The target is an SRPBCC family protein from Phenylobacterium sp.: MTLLDKDLGEVTRVGDTVTIVFRRRYAKPVERVWAAITVPERLADWFCEVEIEALRPGAAITLFFREADVRATGRITIYEPMRTMEWTWPQPEGGESVIRFDVEADGAGARLTLTESGLPLKDGAGNAAGWHAHLDGLEGAMDGVRTSWAAILESEGRVNQIYKDRAPASLA

The starting design is a 63-residue minibinder: MTIEELLDRNPDIFSRMQRVDEIDDDGEPVRVWVRVYLRLDDDGEPVVVAVERYGAEEYELPR

Modelled complex:
């Protein structure tokens, strides 16, 4: 695995919460990147099983991490085709984080920005490592290639310390 | 050894939340949240090294 600094997520304290931001670039067109983050069959190849009631604000979106037996339902808050999709994610302690994808053209390719905000302070580094591991599978998913749960966990384990070191000390 | 001590001594440990099925004192199925602590073995396979229960207090998720 080649790890590039530009592919690393940023972990930032915002008040009493954490915001995580990843910026990734792909040689694939916007449409391919967009399908990978909105079409349930593609999402299952890199992220989790997803059920989407409708692609519009207010609609339910249910994430199911089958191997962890974690199922939770949030609400889509923004849906702008080929640009932005944002939804809420309930937290075990109560409250919600917000997950947002922004996609922009980059010549013949695309740029993706993933933002998760509103996370508990103690979960920031670990959640960033998890997102890193999942996102590494995103380009393969654009081609219908699935990343296994074991491979995701292996990748997460390999980058975990990097995110512990990148996270602000104030999160501890 | 406490979880805190384990993590302090083993910086390579990472974790994920998950649910497990249990049977309560009345024999009824119940779902509980746990935090599973993992380490990669020499072959890169994830191995569970500790489990922390989100206690006797059940959480009904998602909201």

The starting site spans a helical surface of the target, including H134, W149, L153, E156, N160 and K164, a segment from A68 to V70, and the acidic D123. All structures and outcomes here come from computation rather than measurement. Each mutant is built on and compared with the template, the best design so far. Residues belong to the binder unless assigned to the target.

## Mutant 1

R19F+R31I+L61F+R63E shifts predicted binding downward. R19 in the first strand makes a backbone hydrogen bond with target A68, and R31 in the second forms a salt bridge with target D69. Both links disappear, and new packing of F19 against target V70, R71, A72 and W89 apparently fails to compensate. Loop positions 61 and 63 lose only marginal contacts.

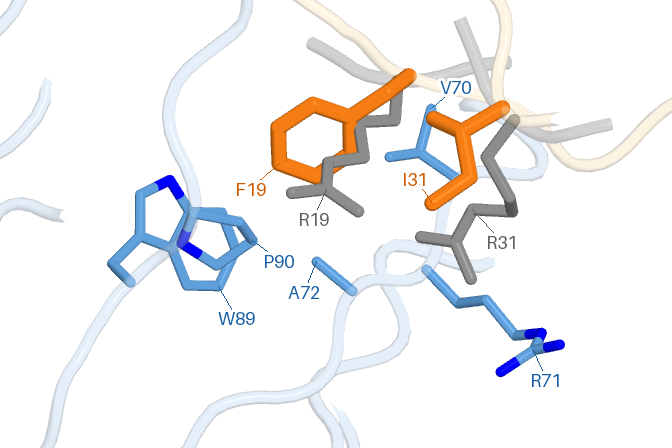
R19F+R31I near target V70, R71, A72 and W89, with the old binder overlaid on the new pose, old side chains gray, new ones orange and target residues blue. Only one of the repeated predictions is pictured each time, with dashes for its possible hydrogen bonds; only those that persist from model to model count as bonds in the text.

## Mutant 2

R16M+Q18A is predicted to weaken binding greatly. In the template, Q18 rests against target A68, while R16 hydrogen-bonds to target H134, lies against W149 and pairs with E156. The mutant has no reliable placement. Methionine's inability to replace arginine's polar contacts is a plausible cause, although neither mutation is tested alone.

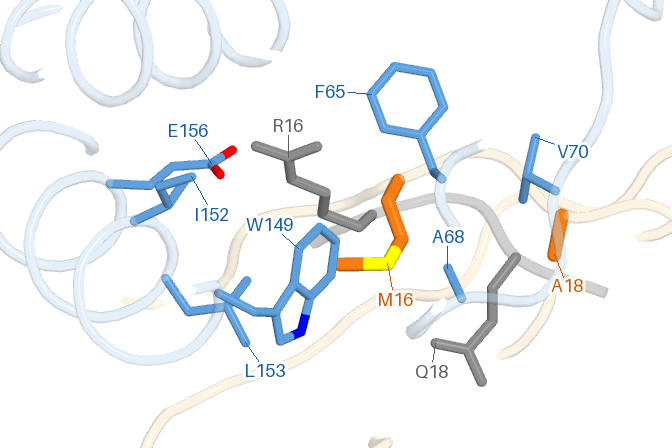
R16M+Q18A near target A68, W149 and E156.

## Mutant 3

F14T+R19I+W33F+Y59I yields a looser binder in the prediction. F14 lies across target L153, E156, G157 and N160, whereas the smaller T14 reaches only E156. The binder shifts, with I19 meeting target A72 and P90, and F33 meeting target P90 through P92. Position 59 loses a faint contact. Reduced aromatic packing and the lost backbone bond at position 19 may both contribute.

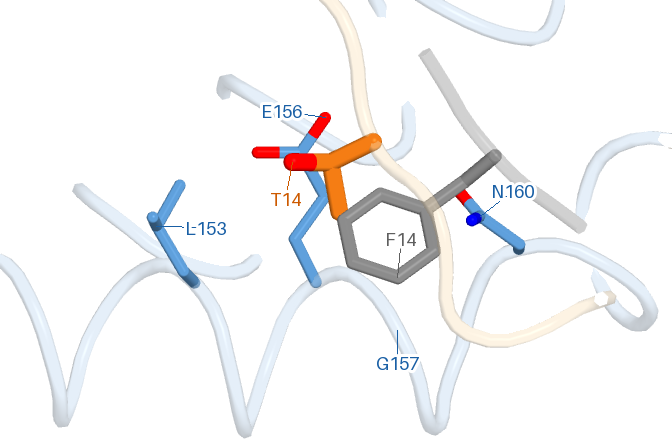
F14T near target L153, E156, G157 and N160.

## Mutant 4

Q18W+R19E+W33L+L40N is expected to be strongly detrimental to binding. The original residues meet target A68 through V70 and, for L40, target E154, G157 and R158. No dependable complex emerges. E19 might repel target D69, and the polar N40 may pack less well than leucine.

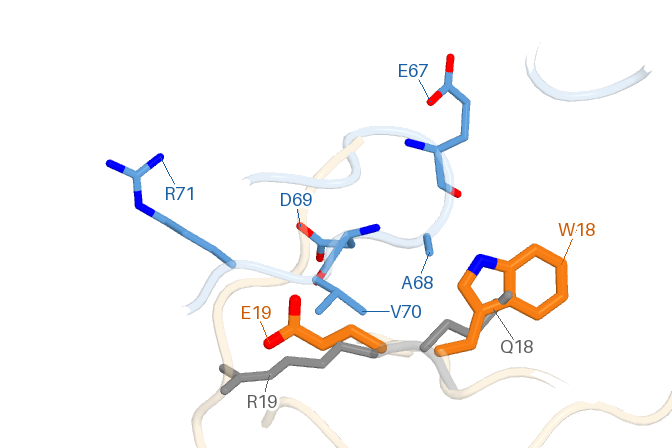
Q18W+R19E overlaid on the template's pose, near target A68, D69 and V70.

## Mutant 5

Computation places R31K+R35Q+L40A+P46R far below the template. The mutations remove the charge that pairs R35 with target D123, shorten L40 and replace the proline resting on target L153, while conserving the charge facing target D69. The binder's position becomes uncertain, so their effects cannot be separated.

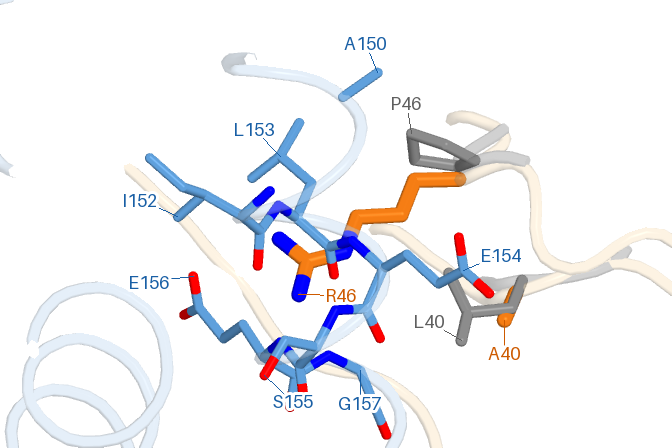
L40A+P46R overlaid on the template's pose, near target L153, E154 and G157.

## Mutant 6

Following P11G+R16E+Y59E+L61V, the modelled complex is much less stable. P11 originally bonds to target K164 through its backbone, while Y59 and L61 only graze the target. The new contacts are unresolved, but reversing the charge at position 16 could turn attraction to target E156 into repulsion.

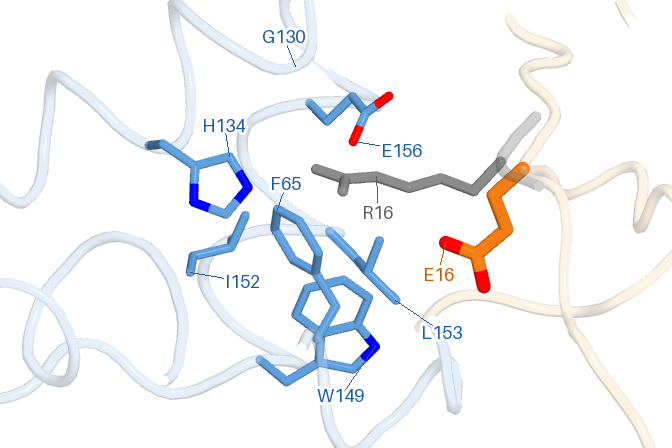
R16E overlaid on the template's pose, near target H134, W149 and E156.

## Mutant 7

For P11E+D12T, the direction of predicted binding is downward. The loop loses the backbone hydrogen bond from P11 to target K164 and the glancing contact of D12 with target N160. Proline's rigidity may help present this backbone to the target.

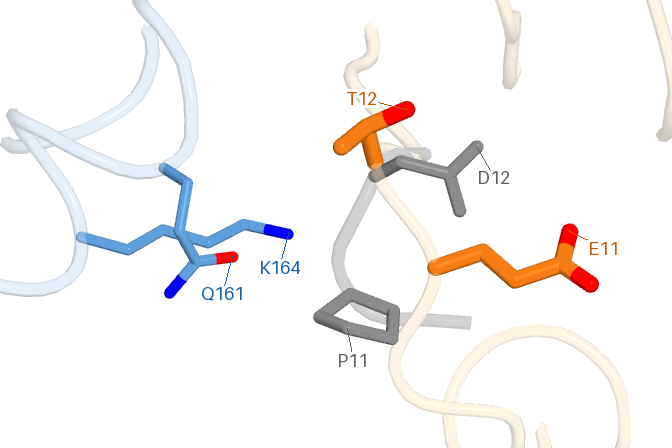
P11E+D12T near target Q161 and K164.

## Mutant 8

I13E+R16W+R19P+L40E sharply weakens computed binding. The original residues engage both the target's helical surface and its A68 segment, and the mutant adopts no well-defined pose. Tryptophan cannot form the salt bridge to target E156, proline lacks a backbone hydrogen-bond donor, and two hydrophobic residues become acidic. Any of these could matter.

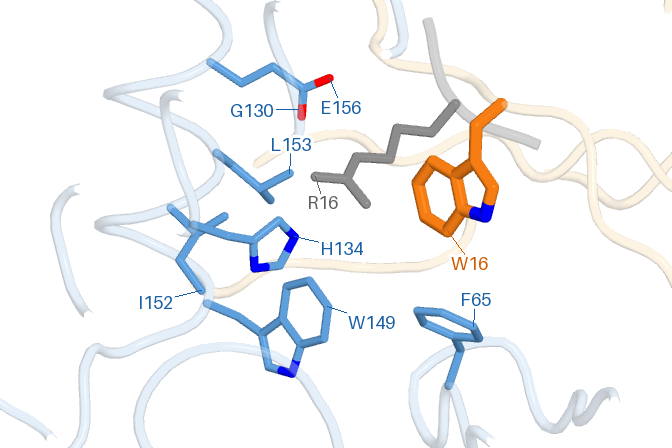
R16W near target H134, W149 and E156.

## Mutant 9

R31K, applied to the template, yields a binder predicted to be tighter. Lysine retains the salt bridge to target D69 and also packs against it. Elsewhere, R19 gains a hydrogen bond to the backbone of target D69, and R16 gains packing against target E156. The shorter cation may let the strands settle more closely. R31K is carried forward.

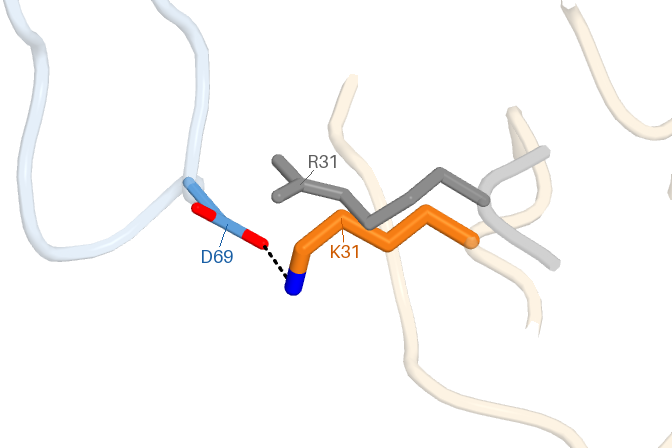
R31K beside target D69.

## Mutant 10

Q18A+W33L is expected to benefit binding relative to the template. A18 keeps the contact with target A68, whereas L33 gives up tryptophan's packing against target V70 and only brushes target P92. D21 no longer sits near the like-charged target D69, and the R35 salt bridge to target D123, seen at the start, registers again. Smaller side chains may permit better charge pairing. Both mutations join the template.

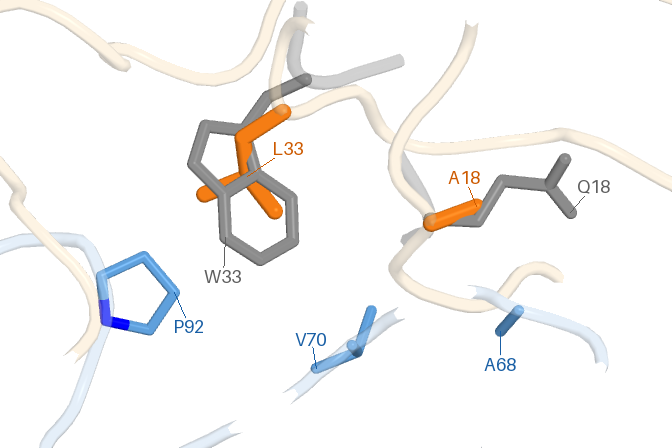
Q18A+W33L near target A68, V70 and P92.

## Mutant 11

Prediction places I13T+M17Y+E45K+Y54L above the template. M17 scarcely meets the target, but Y17 packs against target P92 and E93 and hydrogen-bonds to E93, a pairing suited to a ring bearing a hydroxyl. Position 54 moves its contact from target P92 to E93, R35 gains a salt bridge to target E93, and L33 settles against target P92. T13 preserves backbone bonds to target N160 and K164, and K45 grazes target E154. The network around target E93 plausibly explains the gain, though no mutation is isolated. All four are retained.

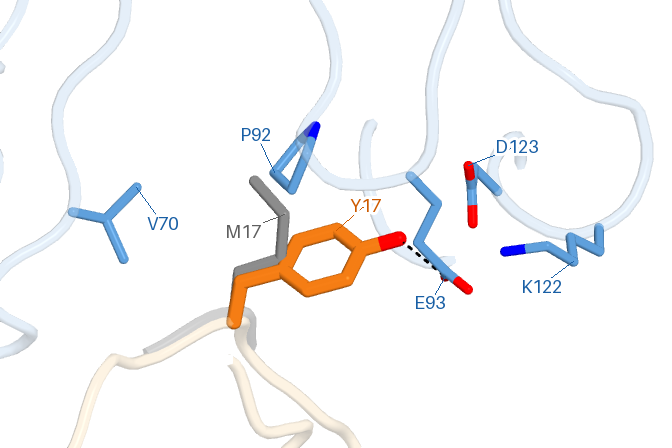
M17Y near target V70, P92 and E93.

## Mutant 12

After T13S+F14M+K31E+R35M, the complex is predicted to be far less stable. No trustworthy arrangement is found. Candidate causes are the missing F14 ring, an acid at position 31 facing target D69, and loss of the charge that pairs R35 with target E93.

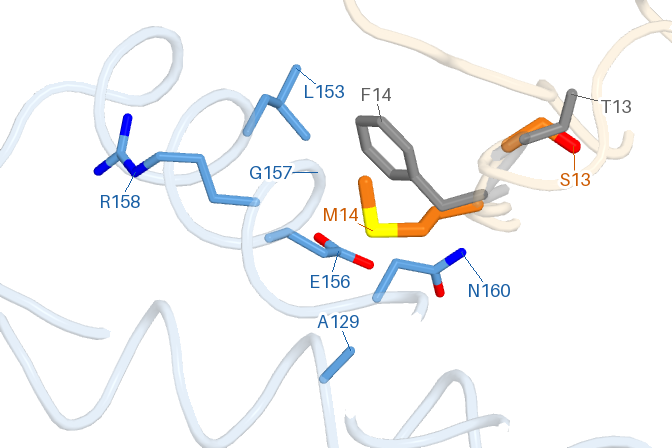
T13S+F14M overlaid on the template's pose, near target L153, E156 and N160.

## Mutant 13

E4A+A56T moves predicted binding in neither direction appreciably. Helix position 4 and loop position 56 lack persistent target contacts before and after mutation. The template is kept.

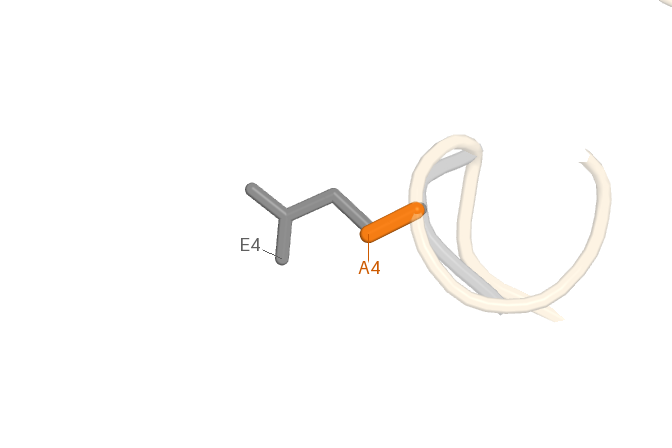
E4A, with no target residue close enough to draw.

## Mutant 14

F14N+R19K+L33W+Y59E greatly weakens modelled binding. The mutant cannot be placed with confidence. N14 removes aromatic surface from the target helix, K19 may not reproduce arginine's contacts with target D69, and W33 restores bulk where leucine meets target P92. Y59 has no lasting contact to lose.

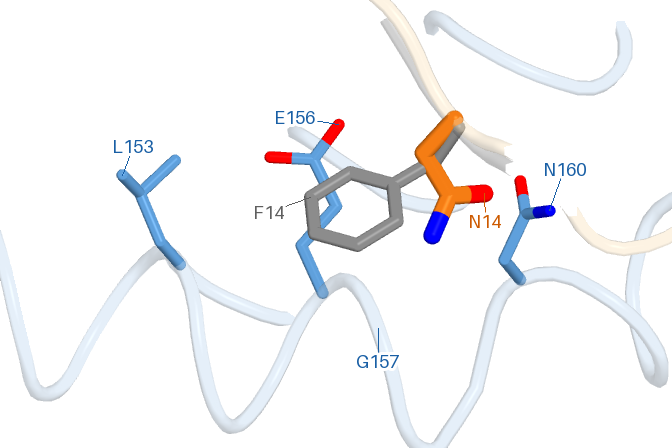
F14N overlaid on the template's pose, near target L153, E156, G157 and N160.

## Mutant 15

P11A+F14L+R19Y+K31R yields a much looser binder by computation. The replaced residues contact target K164, the helix around L153, and A68 and D69, but the new contacts are undetermined. Reversing the favorable R31K probably contributes, and losing the proline, the F14 ring and the R19 charge may add to it.

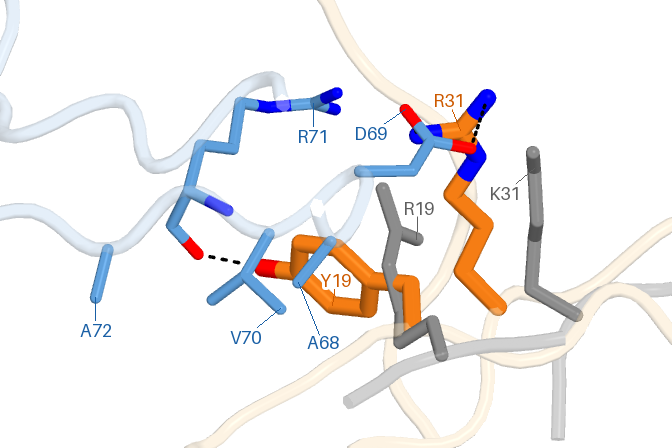
R19Y+K31R near target A68, D69 and R71.

## Mutant 16

R35F+L54R is predicted to be highly detrimental to binding. F35 loses the salt bridge to target E93, and R54 only skims that residue where leucine packs against it. Y17 also loses its hydrogen bond and packing with target E93, and P46 parts from target E154. A positive charge at position 54 apparently cannot substitute for one at 35.

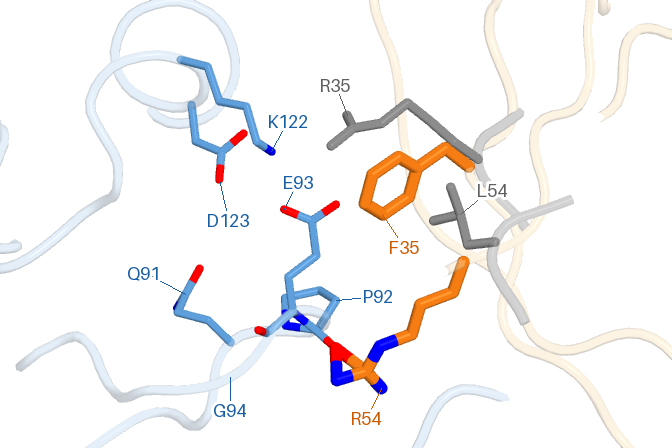
R35F+L54R near target P92, E93, K122 and D123.

## Mutant 17

Modelling places R63Q about level with the template. Neither terminal side chain engages the target steadily, consistent with a position outside the interface. The mutation is not retained.

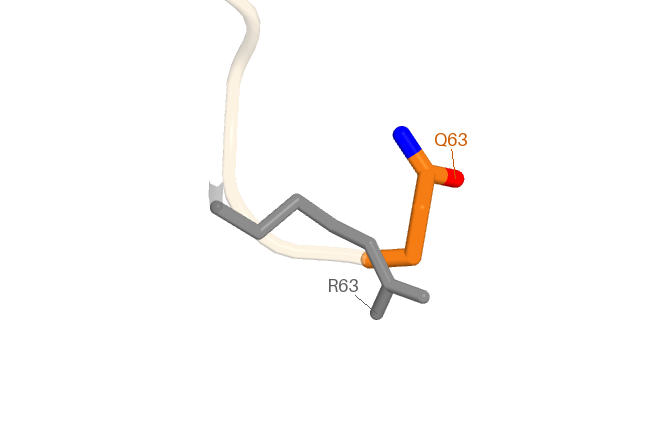
R63Q, with the old binder overlaid on the new pose and no target residue close enough to draw.

## Mutant 18

Following G55A, the predicted complex is about equally stable. This third-strand position makes no sustained target contact with or without the added methyl group. The template is unchanged.

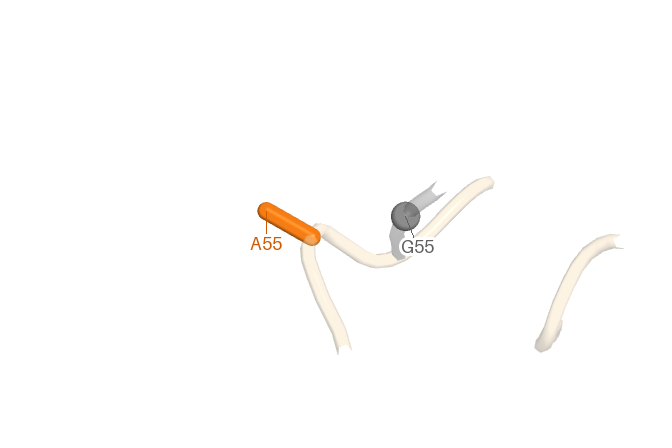
G55A, with no target residue within drawing range.

## Final design and target preferences

The best design is mutant 11, which carries I13T+M17Y+Q18A+R31K+W33L+E45K+Y54L. It has a confidently modelled interface and is predicted to bind far better than the start.

Final sequence: MTIEELLDRNPDTFSRYARVDEIDDDGEPVKVLVRVYLRLDDDGKPVVVAVERLGAEEYELPR

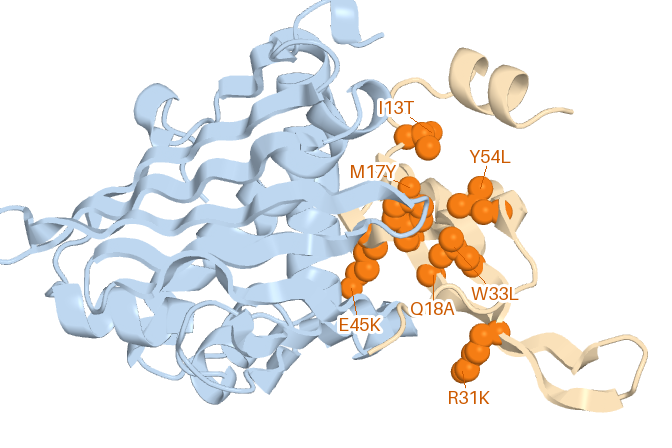
The final complex, with the target pale blue, the binder pale orange and side chains that differ from the start as orange spheres.

The predictions favor positive side chains facing the target's acids: R16 for target E156, R19 and K31 for target D69, and R35 for target E93. Lysine over arginine at position 31 is the only gain shown in isolation, so the other preferences are inferred from combined mutations. Along the target's helical surface, they favor aromatic F14, nonpolar L40 and P46, and a loop that offers the backbone of positions 11 and 13 to target N160 and K164. Around target P92 and E93, they favor a hydrogen-bonding aromatic at 17 and leucines at 33 and 54, with a small residue at 18 against target A68.

The predictions argue against removing or reversing the interface's positive charges, replacing F14, or disturbing the loop at P11. The mutations tried at the noncontacting positions 4, 55, 56 and 63 offer no computed gain.